Student: How does an antibody grip a mostly helical surface where small and greasy side chains sit among polar ones? The target is an antibiotic biosynthesis monooxygenase from Paludibaculum.

Target sequence: MIAQPGKEEMVRQELLSLIEPTRAEAGNVDYFLHESIESPGHFLFYENWVSEEALAEHAQTPYLQRLGSLVPVMLTGAPRLFKLRRLA

Starting Fv, numbered sequentially along each chain: VH: QVQLVQSGAEVKKPGASVKVSCRASGYSITDYYMSWVRQAPGQGLEWMGWISAAARATDYSQKLQGRVTMTTDTSTNTVYMELRTLQSDDTAVYYCARIVLDIFSEGQRGTLDVWGQGTTVTVSS VL: DVVMTQSPLSLPVTLGQPASISCRSSQSLVDSDGNNYLNWFQQGPGQSPRRLIYKASNRASGVPDRFSGSGSGTDFTLKISRVEAEDVGVYYCMQTFQSPWTFGGGTKVEIK

Computed backbone of the complex, before any changes:
Amino acid sequence: MIAQPGKEEMVRQELLSLIEPTRAEAGNVDYFLHESIESPGHFLFYENWVSEEALAEHAQTPYLQRLGSLVPVMLTGAPRLFKLRRLA
Amino acid sequence: QVQLVQSGAEVKKPGASVKVSCRASGYSITDYYMSWVRQAPGQGLEWMGWISAAARATDYSQKLQGRVTMTTDTSTNTVYMELRTLQSDDTAVYYCARIVLDIFSEGQRGTLDVWGQGTTVTVSS
Amino acid sequence: DVVMTQSPLSLPVTLGQPASISCRSSQSLVDSDGNNYLNWFQQGPGQSPRRLIYKASNRASGVPDRFSGSGSGTDFTLKISRVEAEDVGVYYCMQTFQSPWTFGGGTKVEIK
């Protein structure tokens, strides 16, 4: 996720607001927010979910839907989702 | 429980305007887009556009551009649709419907998950 | 604009028998991730529409499992495995791939 120029603090606060409600979801295992040291305003979530269904339910929550509604005004594009398998 | 409750039926003359309200309960209108869809008597469904309260943005169908205005009042959790310069072919049932976005998709794609009960607007001389 | 074409326009069915409704779009509704932005709604007599299927094949919450959606790209199908009396009404497909969002013309399902 990359904030539009001048929107970095707004994006940071919106993303931070997702932490507590997300970690309270029964299907959430891990949910960590990172900001690039080299490129402030570039954000990454590291997440673990019990199932793909749990992740799909998360995406439909009010707080994720709020984030989605703000994409055109605070982010340079839609968030990229990468589904990964842990090797180590 | 998520509900959308619309204002009551209206009868209007050609050239007038109508403003239909859609009050949400069970969620905040700042969290979801809202779409308006209408249905003329005995006809199919026609998408009119959407509004985002959070983004303060709208997208209107080109057919209605210039005649339609959508607004929100977050203090009452209500979305409004105003259609101006009414004609007889604007006679329809008007629905609000909540949009659920696919947030990982380009282009603001999604679906309509909850519909209001409908508001009948009759335009007659 | 994306044109959505449904068939048949009218579908008389016998209780307990299967029913199938076709929807075709004038252009592909699939995105780069393979998602098809095709929705199905049911409108009972005198009622608001209700969502049945989103993204071509996902059943909405509370929708009985006798409803299923399939298809990809431009050709989509809604199936009811065993029709019940409550399934009467008009069924609409809708694309949400690009603005303006557009509906099919509807298929009226009635018990014969």

Tutor: We can compare mutants with the template, the best design so far. Structures and binding effects alike are a prediction model's presumably reasonable guesses, not measurements.

Student: What about heavy-chain I103N, F104L and S105D?

Tutor: I103 rests on target A59, L64 and G68, F104 on P79 and L81, and S105 grazes A78. The mutant ranks worse. L104 meets target L67 and P79, but N103 finds no steady partner, probably being too polar for that patch.

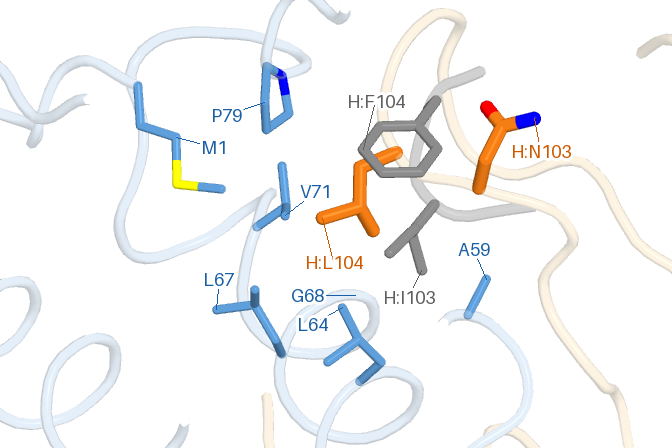
Heavy-chain F104L and I103N near target L64 and P79, with old side chains gray, new ones orange and target residues blue. Dashes in these pictures mark polar contacts in a single prediction; the text counts only contacts that most of the models share.

Student: And heavy-chain Y33L, S52D and A54D?

Tutor: Y33 lies against target S69, S52 brushes it, and A54 touches L70. Computed binding goes down. D54 trades that greasy contact for a salt bridge to target R66, perhaps a poor exchange on an exposed surface.

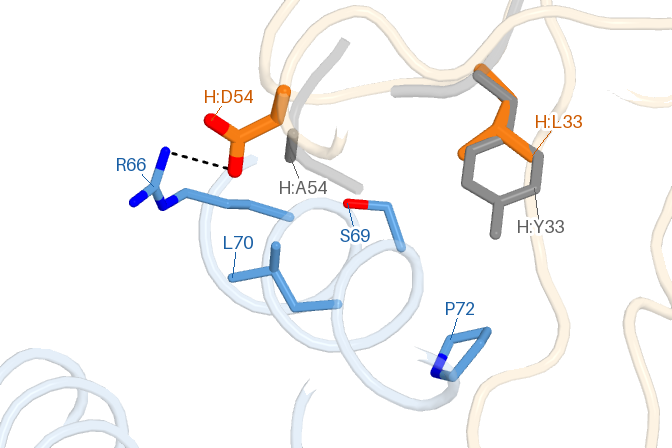
Heavy-chain A54D and Y33L near target R66, S69 and L70.

Student: Heavy-chain D31Q, Y33F and I103D?

Tutor: D31 touches target P62 and shares a backbone hydrogen bond with R66; Y33 covers S69, and I103 the L64 patch. This set is predicted to diminish binding. F33 spreads onto target G68 and P72, but Q31 loses P62 and D103 disengages, again suggesting that 103 needs a nonpolar residue.

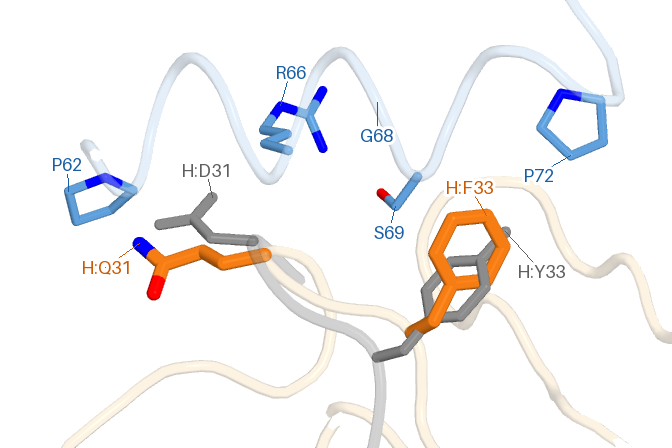
Heavy-chain D31Q and Y33F near target P62, R66 and S69.

Student: Suppose we make heavy-chain D31W, Y32S and V100R?

Tutor: D31 and Y32 share target P62. Y32 also touches Q65 and hydrogen-bonds to Q60's backbone, while V100 skims both glutamines. The mutant is far less likely to bind, by the model. No reliable pose emerges, so contacts cannot explain why.

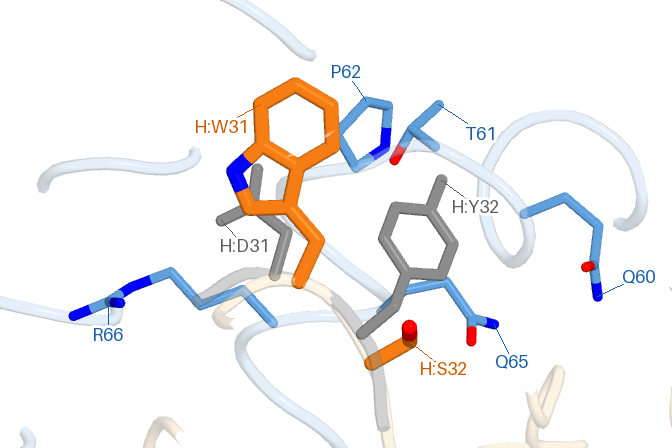
Heavy-chain D31W and Y32S near target Q60, P62 and R66.

Student: What of heavy-chain Y33S and A55E with light-chain Y54W?

Tutor: Y33 contacts target S69, A55 contacts V73, and Y54 just reaches Q60. These are expected to reduce affinity. S33 hardly touches S69 and E55 shifts to target P72, so lost packing may be responsible.

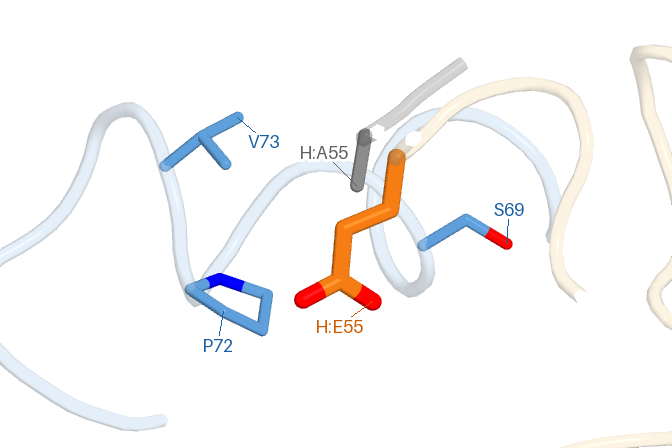
Heavy-chain A55E near target P72 and V73.

Student: Heavy-chain Y32F and V100L with light-chain W101F?

Tutor: Y32 has its hydrogen bond to target Q60 and leans on P62 and Q65, V100 skims the glutamines, and W101 has no steady contact. Computed binding goes up, making this the template. F32 gives up the bond but keeps its packing, L100 settles against Q60 and Q65, and F101 stays clear. Leucine's longer reach plausibly helps, though no replacement is isolated.

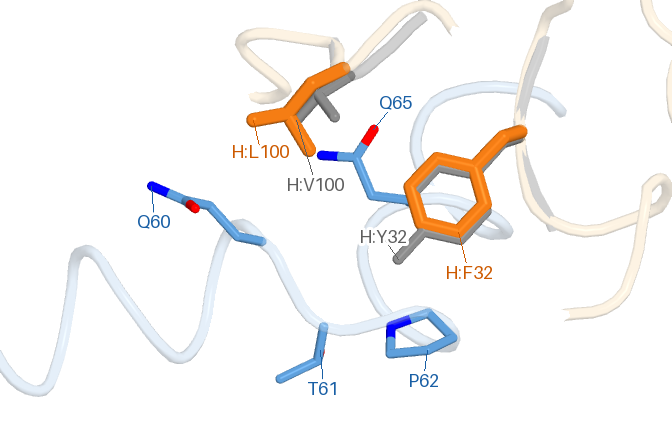
Heavy-chain Y32F and V100L near target Q60, P62 and Q65.

Student: How do heavy-chain D31L and F104L fare with light-chain Y54V?

Tutor: In this template, D31 touches target P62 and R66, F104 touches A59, P79 and L81, and Y54 grazes Q60. They rank far worse. L31 keeps R66, L104 swaps P79 for L55, and V54 loses contact. Both L31 and heavy-chain F32 leave P62, so uncovered prolines may contribute.

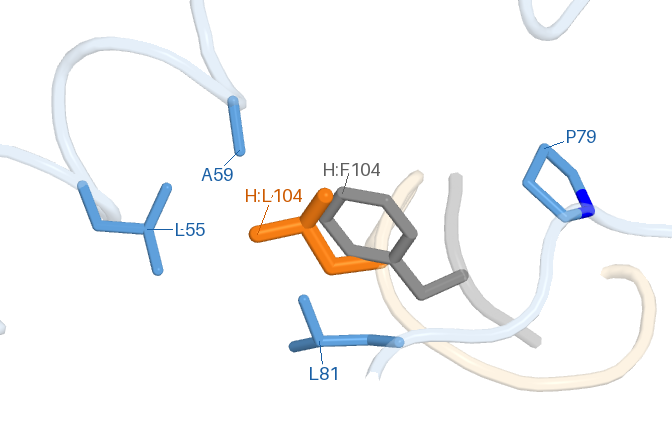
Heavy-chain F104L near target L55, A59, P79 and L81.

Student: And heavy-chain R56E with Q108I?

Tutor: R56 has no steady partner; Q108 hydrogen-bonds to target G68's backbone and touches P72. Predicted binding is essentially unchanged, so the template stays. Neither new residue engages, suggesting that Q108's contacts are dispensable here.

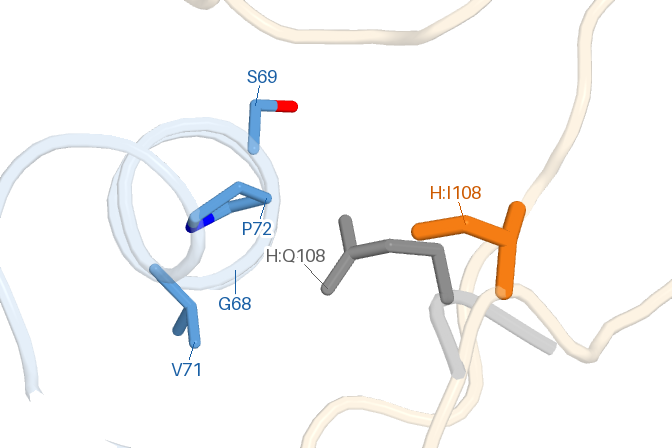
Heavy-chain Q108I near target G68 and P72.

Student: Heavy-chain L101M and F104L with light-chain Y54V?

Tutor: L101 covers target G68 and S69, its backbone bonding to Q65. F104 spans A59, P79 and L81, and Y54 grazes Q60. Computed binding drops sharply. M101 loses S69, L104 merely brushes L81, and V54 is detached. Both mutants pairing F104L with Y54V fall far, which casts suspicion on that pair.

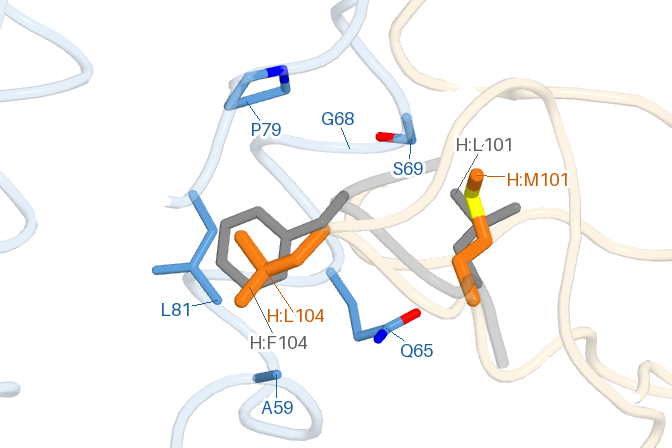
Heavy-chain F104L and L101M near target G68, S69 and L81.

Student: What happens with heavy-chain T30N, Y33I and S105A?

Tutor: T30 skims target R66 and S69, Y33 presses on S69, and S105 brushes A78. The combination is predicted to boost binding and becomes the template. I33 keeps S69, N30 and A105 remain marginal, and heavy-chain A55 regains target V73. Such small shifts don't clearly explain the gain.

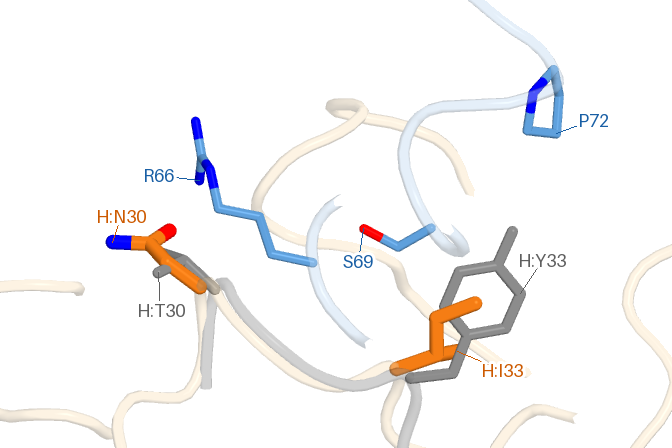
Heavy-chain Y33I and T30N near target R66 and S69.

Student: Then heavy-chain I33L, R56E and Q108G?

Tutor: I33 sits on target S69, Q108 on P72, and R56 on nothing steady. The mutant ranks worse. L33 holds S69, but G108 loses P72 and heavy-chain L101 slips off S69. Since R56E was tolerated earlier, leucine's shape or glycine's flexibility seems likelier to blame.

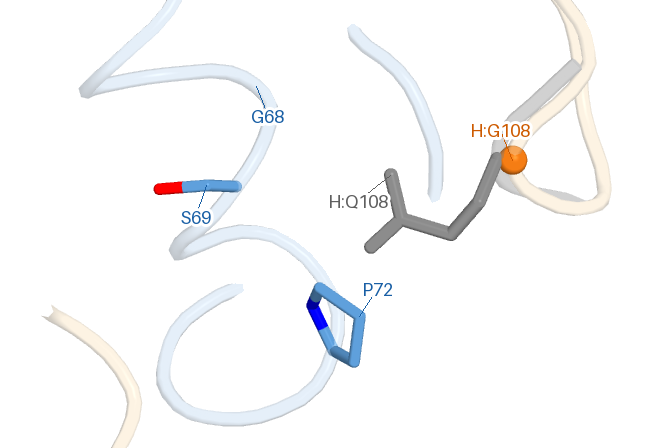
Heavy-chain Q108G near target G68 and P72.

Student: Heavy-chain F32L, L100I and F104Y?

Tutor: F32 touches target P62 and Q65, L100 touches Q60 and Q65, and F104 touches P79 and L81. Expected affinity falls. Y104 keeps its partners, but L32 loses P62 and I100 loses Q60, probably through shorter reach.

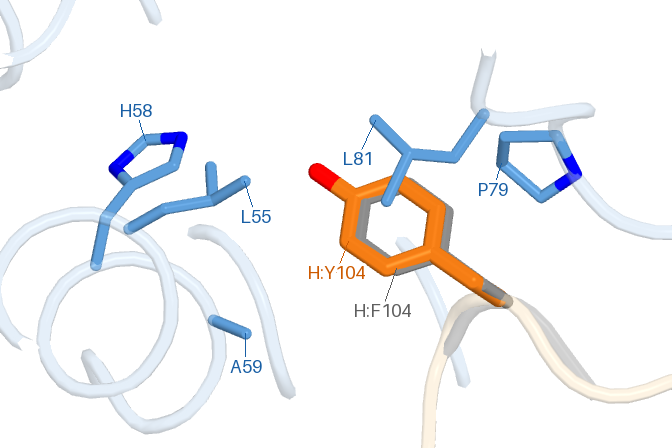
Heavy-chain F104Y near target P79 and L81.

Student: How about heavy-chain N30Y and I33T?

Tutor: N30 grazes target R66, and I33 rests on S69. The mutant ranks about level, leaving the template in place. Y30 packs against R66, which also gains a salt bridge from heavy-chain D31, while T33 loosens from S69. Gains and losses may cancel.

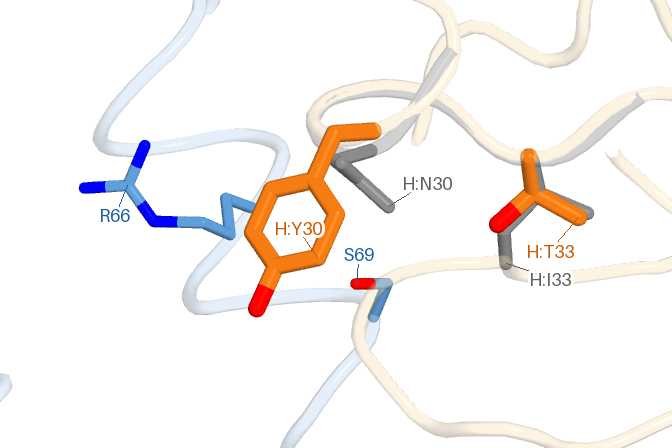
Heavy-chain N30Y and I33T near target R66 and S69.

Student: And heavy-chain L101N with E106K?

Tutor: L101 bonds to target Q65 and covers G68 and S69; E106 skims G77 and A78. By the model, binding becomes much less likely. N101 keeps the backbone bond but loses the packing, suggesting that nonpolar cover matters, though the charge reversal could contribute.

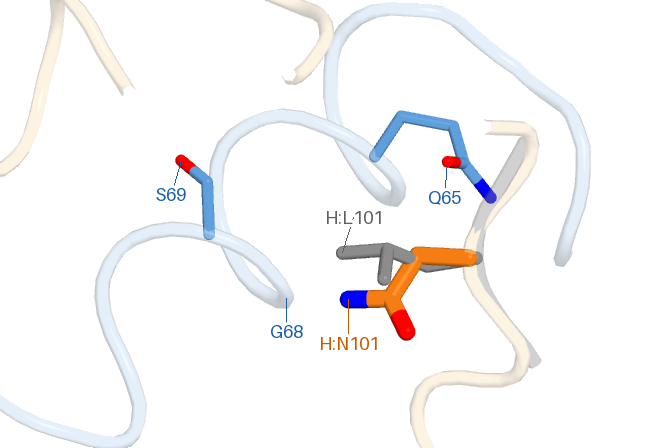
Heavy-chain L101N near target Q65, G68 and S69.

Student: What about heavy-chain A57L and F104N?

Tutor: A57 has no steady contact, and F104 lies on target P79 and L81. The pair is expected to enhance affinity and is carried forward. L57 reaches target P72 and V73, while N104 keeps L81 and hydrogen-bonds to P79's backbone. Added nonpolar contact and an amide suited to exposed loop backbone could each help.

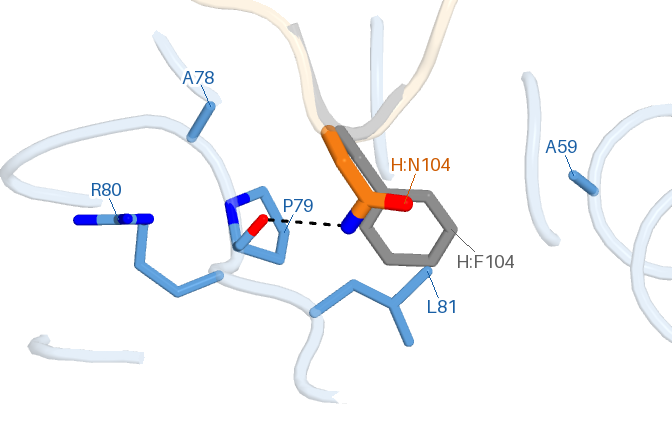
Heavy-chain F104N near target P79 and L81.

Student: Which design is best overall?

Tutor: That last mutant, which ranks far better than the start and has a confidently predicted interface. It carries heavy-chain T30N, Y32F, Y33I, A57L, V100L, F104N and S105A, plus light-chain W101F.

Final sequence: VH: QVQLVQSGAEVKKPGASVKVSCRASGYSINDFIMSWVRQAPGQGLEWMGWISAAARLTDYSQKLQGRVTMTTDTSTNTVYMELRTLQSDDTAVYYCARILLDINAEGQRGTLDVWGQGTTVTVSS VL: DVVMTQSPLSLPVTLGQPASISCRSSQSLVDSDGNNYLNWFQQGPGQSPRRLIYKASNRASGVPDRFSGSGSGTDFTLKISRVEAEDVGVYYCMQTFQSPFTFGGGTKVEIK

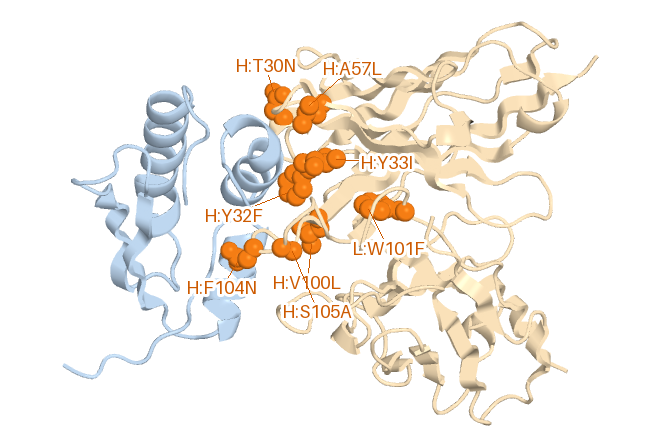
The final complex, target pale blue and binder pale orange, with side chains that differ from the start as orange spheres.

Student: So what does this target want?

Tutor: The predictions favor nonpolar heavy-chain cover along its helical face: phenylalanine at 32 on target P62, leucine at 100 on Q60 and Q65, leucine at 101 on G68 and S69, and isoleucine at 103 on A59 and L64. Isoleucine at 33 suits target S69, while alanines at 54 and 55 and leucine at 57 cover L70, P72 and V73.

Polar heavy-chain residues fit at the edges, with D31 beside target R66 and N104 bonding to the loop backbone. The predictions argue against polar residues at heavy-chain 101 or 103, shrinking 32, replacing D31, or pairing leucine at 104 with light-chain Y54V. Because replacements came in groups, each individual preference remains an inference.